The target was an integrase from Pseudomonadota.

Target sequence: MNIEILLKRSVPGAKKTVEDHIARGQRIAEAIQKNFNISEPWQWQAKHLRWMLQGWANKFSLATQKDYWRTARVLASALDHWPDWEPYLRGQWSPHGVGGRPAKLARGRTDKSKD

Starting nanobody, numbered sequentially along the chain: QVQLVESGGGLVQAGGSLRLSCAASESLSSMKNMGWFRQAPGPEREFVATILLRSGSTYYRNSVKGRFTISRDNAKNTVYLQMNNMKPEDTAVYYCAALARPEGDSVDSADYWGQGTQVTVSS

Predicted complex (target, then binder):
């Protein structure tokens, strides 16, 4: 599955914005292929996009990391993953993203409270 | 564990048609996506088609677009690949693959693969 095919059908917005997502999405796909040997985006899991944001993209400025997070959202949405993956993809690059909300996921369903 | 069983492979003349079936051992609602890959002698396994089971969106390898159609039957827990106007280069073992929805609080999905079905297109 080609990144351009995936995003052209799924991403609303101005033509330049869509092309920027395609370019970043192609770089993401290349990075994931190199590190995990996964060639198709439909085979991705949340951990691959988390690795991209936390590891591979960490070398860029925060502004660029936010751009890659936006592209990760678009990719995951196009693949029907976004609601499941969004909590795992939070970080300094996401909206409200400074660790101000991480406790919500850490305390939620995993708290168990001996029920 | 999800089991995937392919059927419908065989020998077909160039220009002919075949329909592959992939029966899943669980409801298709437990999957995020299902699709088809193929492997000819020597080369790597290559993507053919996928369907995203929530949205119904379909995606195809460029070389099969317009000739192949992926579809599903939720009542039978089955995904199909209708292959029309077949060419000798479509000769391969065709594998069904699925990515399951995560269980519990996990974000990770298991992937499952079928055993494969041989498709041979003669000139």
């Amino acid at each position: 599955m080609n990144i351009e095919i995936l995003l052209k059908r799924s991403v609303p917005g101005a033509k330049k914005t869509v092309e920027d997502h395609i370019a970043r999405g192609q770089r993401i796909a290349e990075a994931i292929q190199k590190n995990f040997n996964i060639s198709e985006p439909w085979q991705w899991q949340a951990k691959h996009l988390r690795w991209m944001l936390q590891g591979w993209a960490n070398k860029f400025s925060l502004a660029t990391q936010k751009d890659y997070w936006r592209t990760a959202r678009v990719l995951a949405s196009a693949l029907d993953h976004w609601p499941d993956w969004e909590p795992y993809l939070r970080g300094q690059w996401s909206p409200h993203g400074v660790g101000g909300r991480p406790a919500k996921l850490a305390r939620g369903r995993t708290d168990k409270s001996k029920d | 564990q999800v089991q995937l069983v392919e059927s419908g492979g065989g020998l077909v003349q160039a220009g002919g048609s075949l329909r592959l079936s992939c029966a899943a051992s669980e409801s298709l609602s437990s999957m995020k996506n299902m699709g088809w890959f193929r492997q000819a002698p020597g080369p790597e396994r290559e993507f053919v088609a996928t369907i995203l089971l929530r949205s119904g969106s379909t995606y195809y390898r460029n070389s099969v677009k317009g000739r192949f159609t992926i579809s599903r039957d939720n009542a039978k827990n089955t995904v199909y690949l209708q292959m029309n106007n077949m060419k000798p280069e479509d000769t391969a073992v065709y594998y069904c693959a699925a990515l399951a929805r995560p269980e519990g609080d996990s974000v990770d999905s298991a992937d499952y693969w079928g055993q494969g079905t041989q498709v041979t297109v003669s000139s």

All structures and binding effects here were predicted from modelled interfaces, not measured.

Against the starting design, the first incumbent, L52K/S55V was predicted to lose on binding. In the binder's CDR2, L52 had rested against target L79 and D80, while S55 hydrogen-bonded to D80. The mutant could not be placed reliably. Burying a charge or removing the serine hydroxyl could each have been responsible.

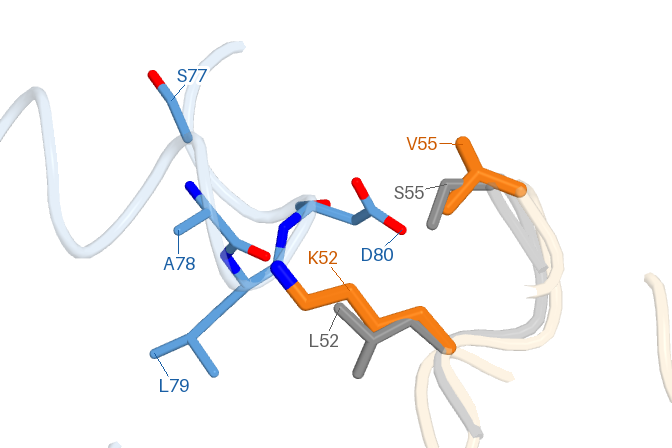
L52K/S55V laid onto the earlier pose near target L79 and D80, with old side chains gray, new ones orange and target residues blue. Dashes in these pictures mark polar contacts in a single prediction; only those that persist from model to model count as bonds in the text.

With L52H alone, predicted affinity fell, and again no dependable pose emerged. Histidine is more polar than leucine and probably made a poorer partner for the hydrocarbon side chain of target L79.

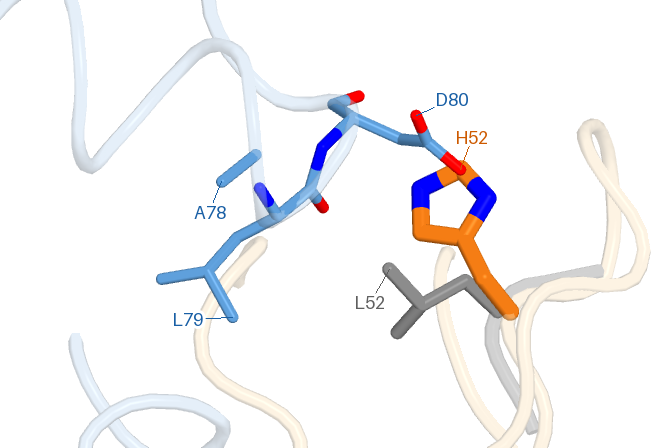
L52H laid onto the earlier pose beside target A78, L79 and D80.

With V107A, the binder's expected affinity dropped. This CDR3 valine had lain against target A46 and Y88. The mutant's placement was uncertain, but alanine plausibly left too little side chain to cover that nonpolar patch.

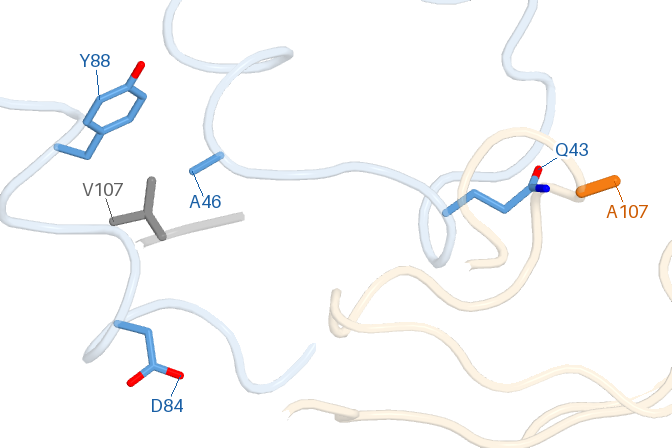
V107A laid onto the earlier pose near target A46 and Y88.

The CDR3 swap A110P strengthened the modelled interaction and became the incumbent. Neither residue touched the target consistently. The pose shifted, and binder N33 lost its hydrogen bond to the backbone of target W42. The contacts did not explain the gain, although proline restricts backbone motion and may have steadied the loop.

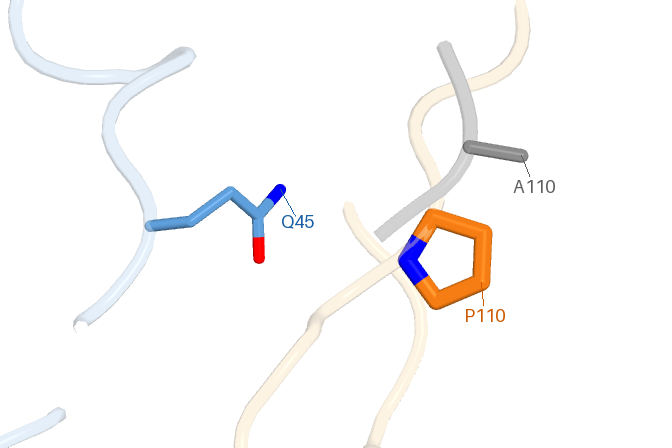
A110P near target Q45.

Against that incumbent, L52F won on predicted binding and was carried forward. Phenylalanine kept the contact with target L79 but gave up the one with D80, which now formed a salt bridge with binder R101. Unlike lysine and histidine, it preserved the position's hydrophobic character, which apparently suited L79.

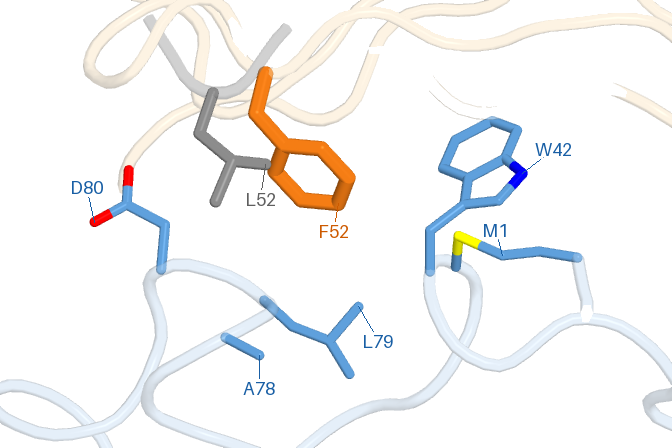
L52F beside target W42, L79 and D80.

With D105N/S109T, both in CDR3, expected affinity fell sharply. Threonine retained the backbone hydrogen bond from position 109 to target Q45 and added further hydrogen bonding to it, while binder V107 gained contact with target Y88. Position 105 had no lasting contact in either form. These contacts did not account for the loss, though removing the aspartate's negative charge may have mattered.

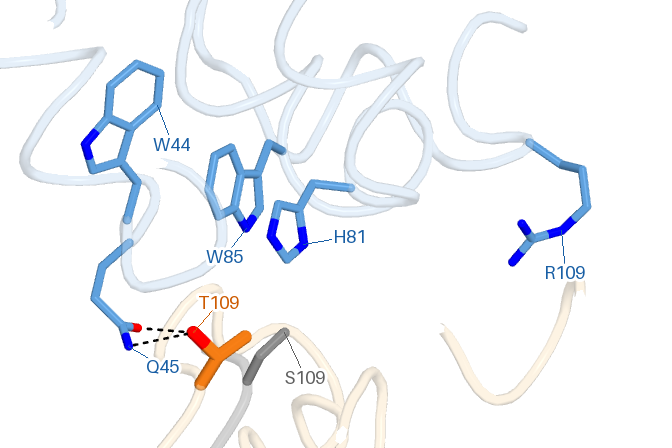
S109T near target Q45, H81 and W85.

With F52I/S109T, computed affinity rose, and both swaps entered the incumbent. Isoleucine reached target L79 and D80, while threonine added hydrogen bonding to Q45 and leaned on H81. In the shifted pose, binder T50 hydrogen-bonded to target W42, binder Y59 to the backbone of target A78, and binder R54 met target D80. Framework F47 lost touch with target E40 and W42. Neither swap could be credited alone, but threonine at 109 was evidently tolerable in this setting.

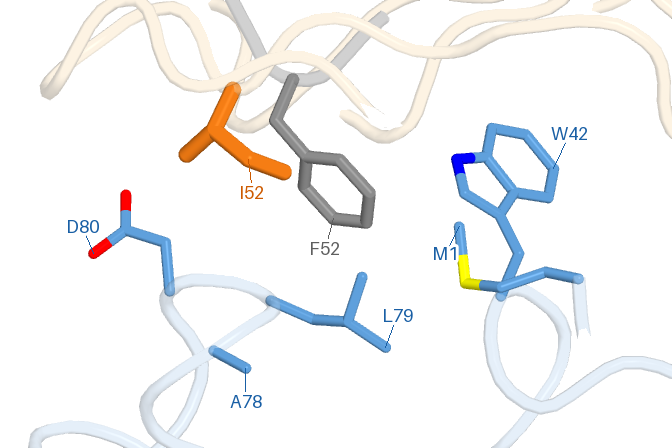
F52I beside target W42, L79 and D80.

K32N/Y59T greatly weakened the predicted interaction. In CDR1, K32 had contacted target D80 and H81 and formed a salt bridge with D84. Asparagine still hydrogen-bonded to H81 and reached the backbone of L79, but had no charge to offer D84. In CDR2, threonine touched target M1 and hydrogen-bonded to R9, but lost the tyrosine's contacts with I5, L6 and A78. As the pose moved, binder T50, A97 and L99 left target W42, although F47 returned to it. New hydrogen bonds seemingly could not replace the lost charge pair and packing.

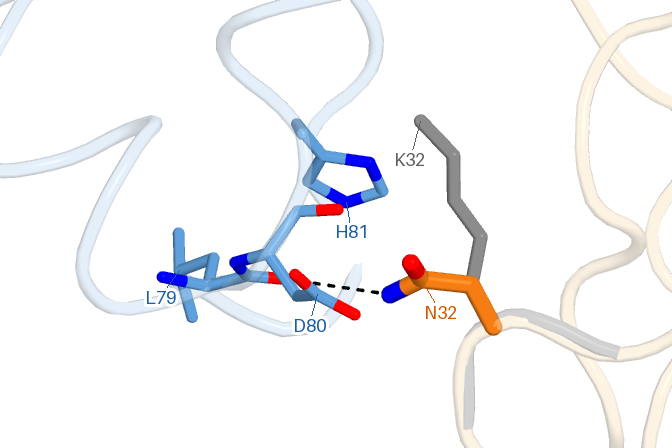
K32N near target L79, D80 and H81, with the old binder laid onto the new pose.

Against the incumbent, D111L came out ahead on modelled binding and was kept. The CDR3 aspartate had made no regular contact, whereas leucine settled against target W42. A nonpolar side chain suits the broad indole ring of tryptophan, so the added packing was a likely source of the gain.

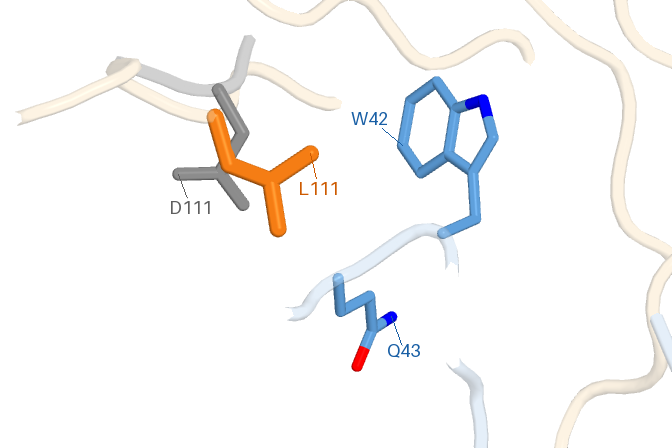
D111L beside target W42 and Q43.

With L99S/L111D, predicted affinity dropped steeply. Both CDR3 leucines had lain against target W42, and their polar replacements left the complex without a reliable pose. Undoing the favorable swap at 111 probably contributed, so the cost of L99S itself remained unknown.

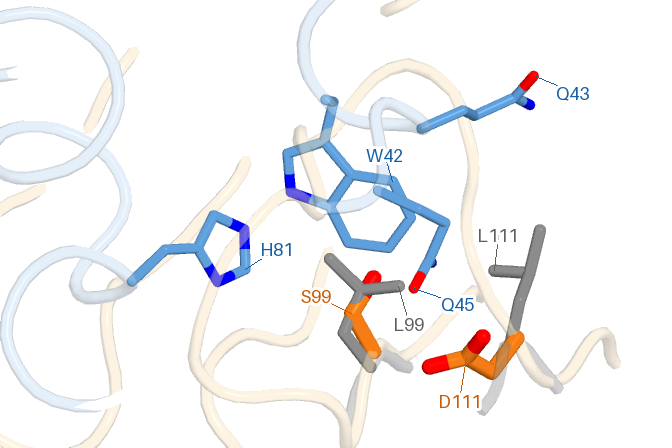
L99S/L111D laid onto the earlier pose near target W42, Q43 and Q45.

With L99A/D105F, expected affinity also fell a long way, and the binder could not be positioned with confidence. Alanine shortened a side chain that had met target W42, while phenylalanine replaced an aspartate with no steady partner. Lost packing, lost charge or added bulk could have been to blame.

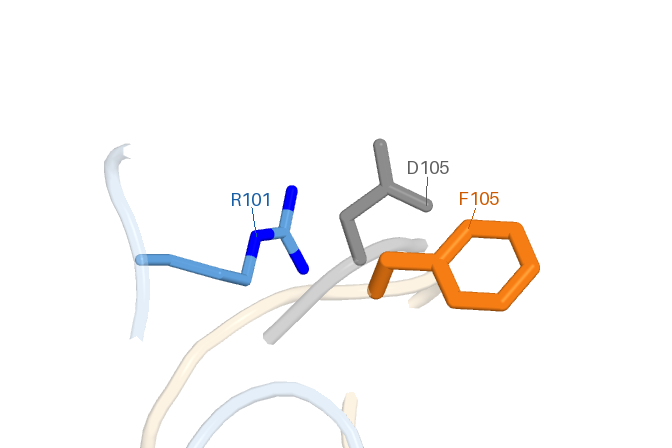
D105F laid onto the earlier pose near the target's R101.

N33W/T109S strengthened the computed interaction and became the incumbent. In CDR1, asparagine had touched target W42 and hydrogen-bonded to the backbone of L79. Tryptophan lay against W42 and hydrogen-bonded to that residue's backbone instead. Binder F47, I52 and Y59 gained contact with W42, while A97 and L99 lost theirs and T50 lost its hydrogen bond. The restored serine kept only its backbone hydrogen bond to target Q45. A more aromatic enclosure of W42 was a plausible explanation, though the swaps were not separated.

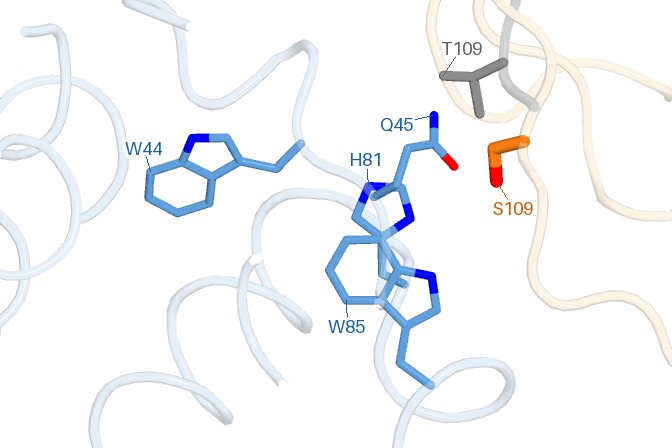
T109S near target Q45, H81 and W85.

Against this incumbent, I52Q/P102Q lost heavily on predicted binding. Glutamine at 52 traded packing against target W42, L79 and D80 for a hydrogen bond to the L79 backbone. In CDR3, position 102 touched target D84 before and after. Framework F37 moved from target W42 to E40, and binder T50 regained its bond to W42. The result fitted a need for a hydrophobic residue at 52, although removing the proline may also have hurt.

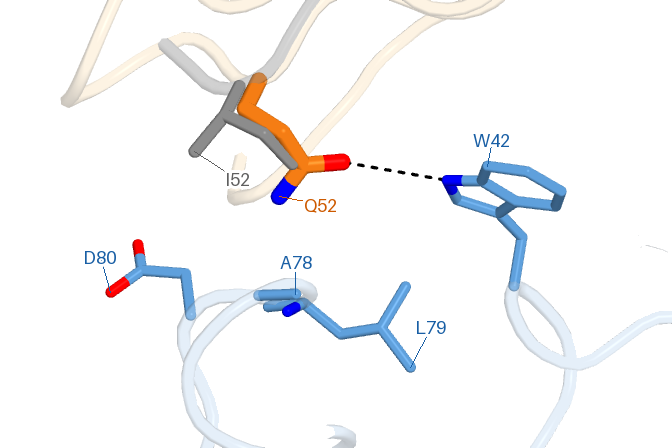
I52Q beside target W42, L79 and D80.

With Y59R, modelled affinity decreased greatly. The tyrosine had covered target I5, L6 and W42, and the mutant found no trustworthy pose. A flexible, charged arginine was probably a poor substitute for a ring on this hydrophobic surface, especially with target R9 nearby.

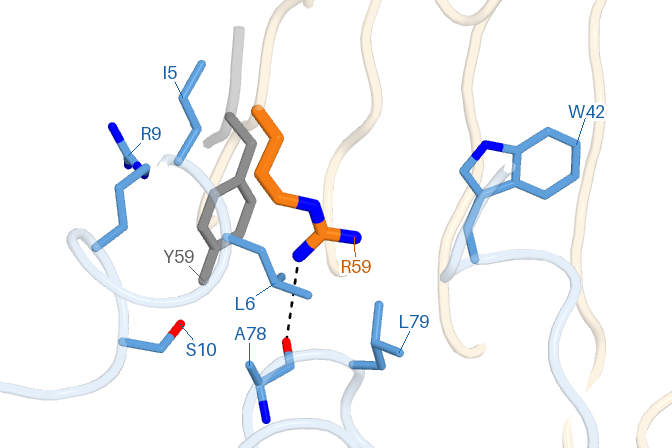
Y59R near target I5, L6, R9 and W42.

With R54I/S109V, predicted affinity fell markedly. Isoleucine gave up the CDR2 arginine's salt bridge to target D80 and only grazed that residue. Valine likewise just brushed target Q45, without the backbone hydrogen bond. The pose shifted, costing binder W33 its bond to target W42 and binder I52 its contact with target L79. New hydrogen bonds to target E40 and S10 did not compensate. Both swaps put hydrocarbon opposite polar partners, and either could have driven the loss.

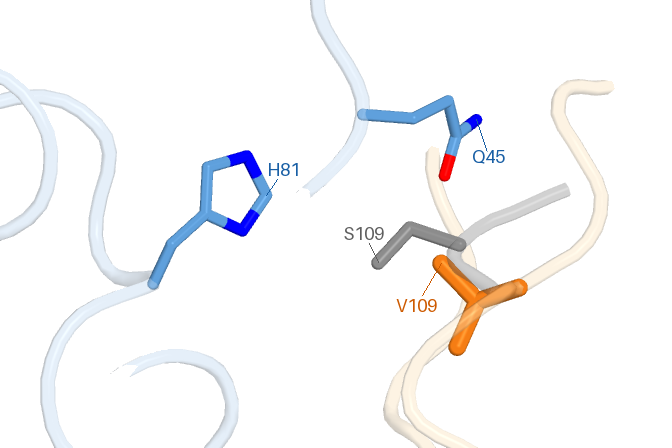
S109V near target Q45 and H81.

Y59R/P110S severely weakened the expected interaction. This time arginine could be placed, touching target I5 and L6 and hydrogen-bonding to S10 and the L6 backbone, but it missed W42. Serine lost the proline's faint contact with target R109. Binder W33 also lost its bond to target W42, and binder F47 and R54 lost packing against target N2 and D80, respectively. Y59R had already fared badly alone, so the serine's share was unclear.

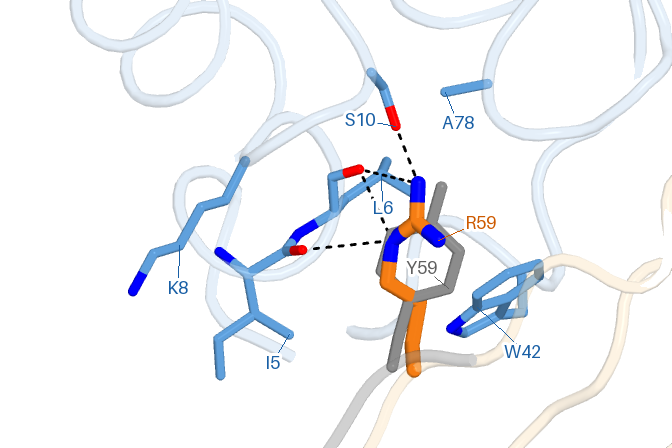
Y59R near target I5, L6, S10 and W42.

Against the incumbent, I52S was predicted to lose by a wide margin. Serine scarcely reached target D80 and abandoned W42 and L79, while binder F37 picked up target E40. This single swap gave direct support to the inference that position 52 needed hydrophobic bulk.

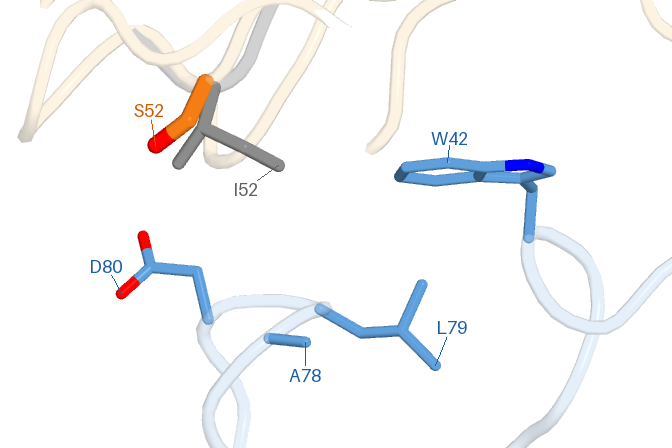
I52S beside target W42, L79 and D80.

With E103R, computed affinity stayed about where it was, and the incumbent was retained. Neither side chain at this CDR3 position engaged the target persistently, which probably explained why even a charge reversal mattered so little.

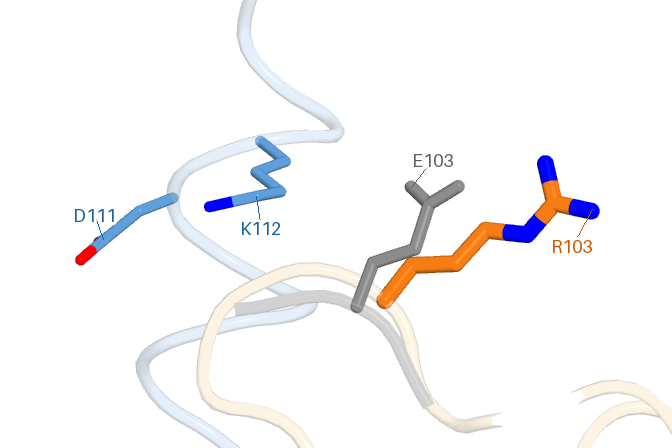
E103R near the target's D111 and K112.

With V107K/D108G, predicted affinity fell substantially. Lysine lost the valine's contacts with target A46, Y88 and K104. Glycine kept only a glancing contact with target Q45, where the aspartate had also brushed K104. The pose shifted, and binder K32 lost packing against target D80, while binder F47 gained a backbone hydrogen bond to target E40. As with V107A, loss of nonpolar packing was a likely cause, although glycine may also have loosened CDR3.

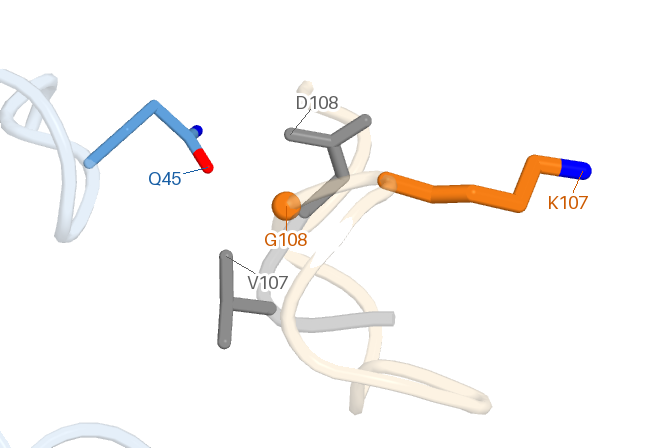
V107K/D108G near target Q45, with the old binder laid onto the new pose.

The best design overall was therefore the N33W/T109S mutant, which differed from the start by N33W/L52I/A110P/D111L. Its predicted binding was far better than the starting design's, and its interface was modelled with confidence.

Final sequence: QVQLVESGGGLVQAGGSLRLSCAASESLSSMKWMGWFRQAPGPEREFVATIILRSGSTYYRNSVKGRFTISRDNAKNTVYLQMNNMKPEDTAVYYCAALARPEGDSVDSPLYWGQGTQVTVSS

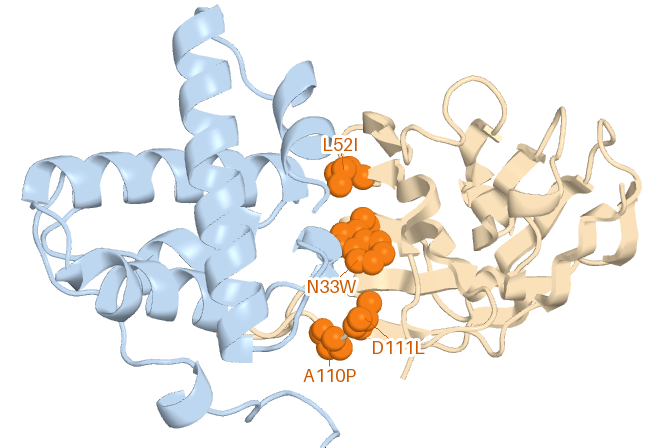
The final complex, with the target pale blue, the binder pale orange and side chains that differ from the start shown as orange spheres.

For this target, the predictions favored a largely hydrophobic enclosure of W42, supplied by binder W33, F37, F47, T50, I52 and Y59. Single swaps supported a sizeable nonpolar residue at binder position 52, tyrosine over arginine at 59 against target I5 and L6, and valine over alanine at 107 against target A46 and Y88. They also favored proline at 110 and leucine at 111, which ended up against target Q43.

Around that core, the favored design matched the target's charges. Binder K32 paired with target D84, binder R54 and R101 with target D80, and binder D105 with target R107, although the evidence for keeping K32, R54 and D105 came only from double swaps. At binder position 109, serine or threonine preserved the backbone hydrogen bond to target Q45, while position 103 tolerated either charge. The predictions argued against small or polar residues at 52, against shrinking or charging 59 and 107, and against giving up packing or salt bridges merely to gain hydrogen bonds.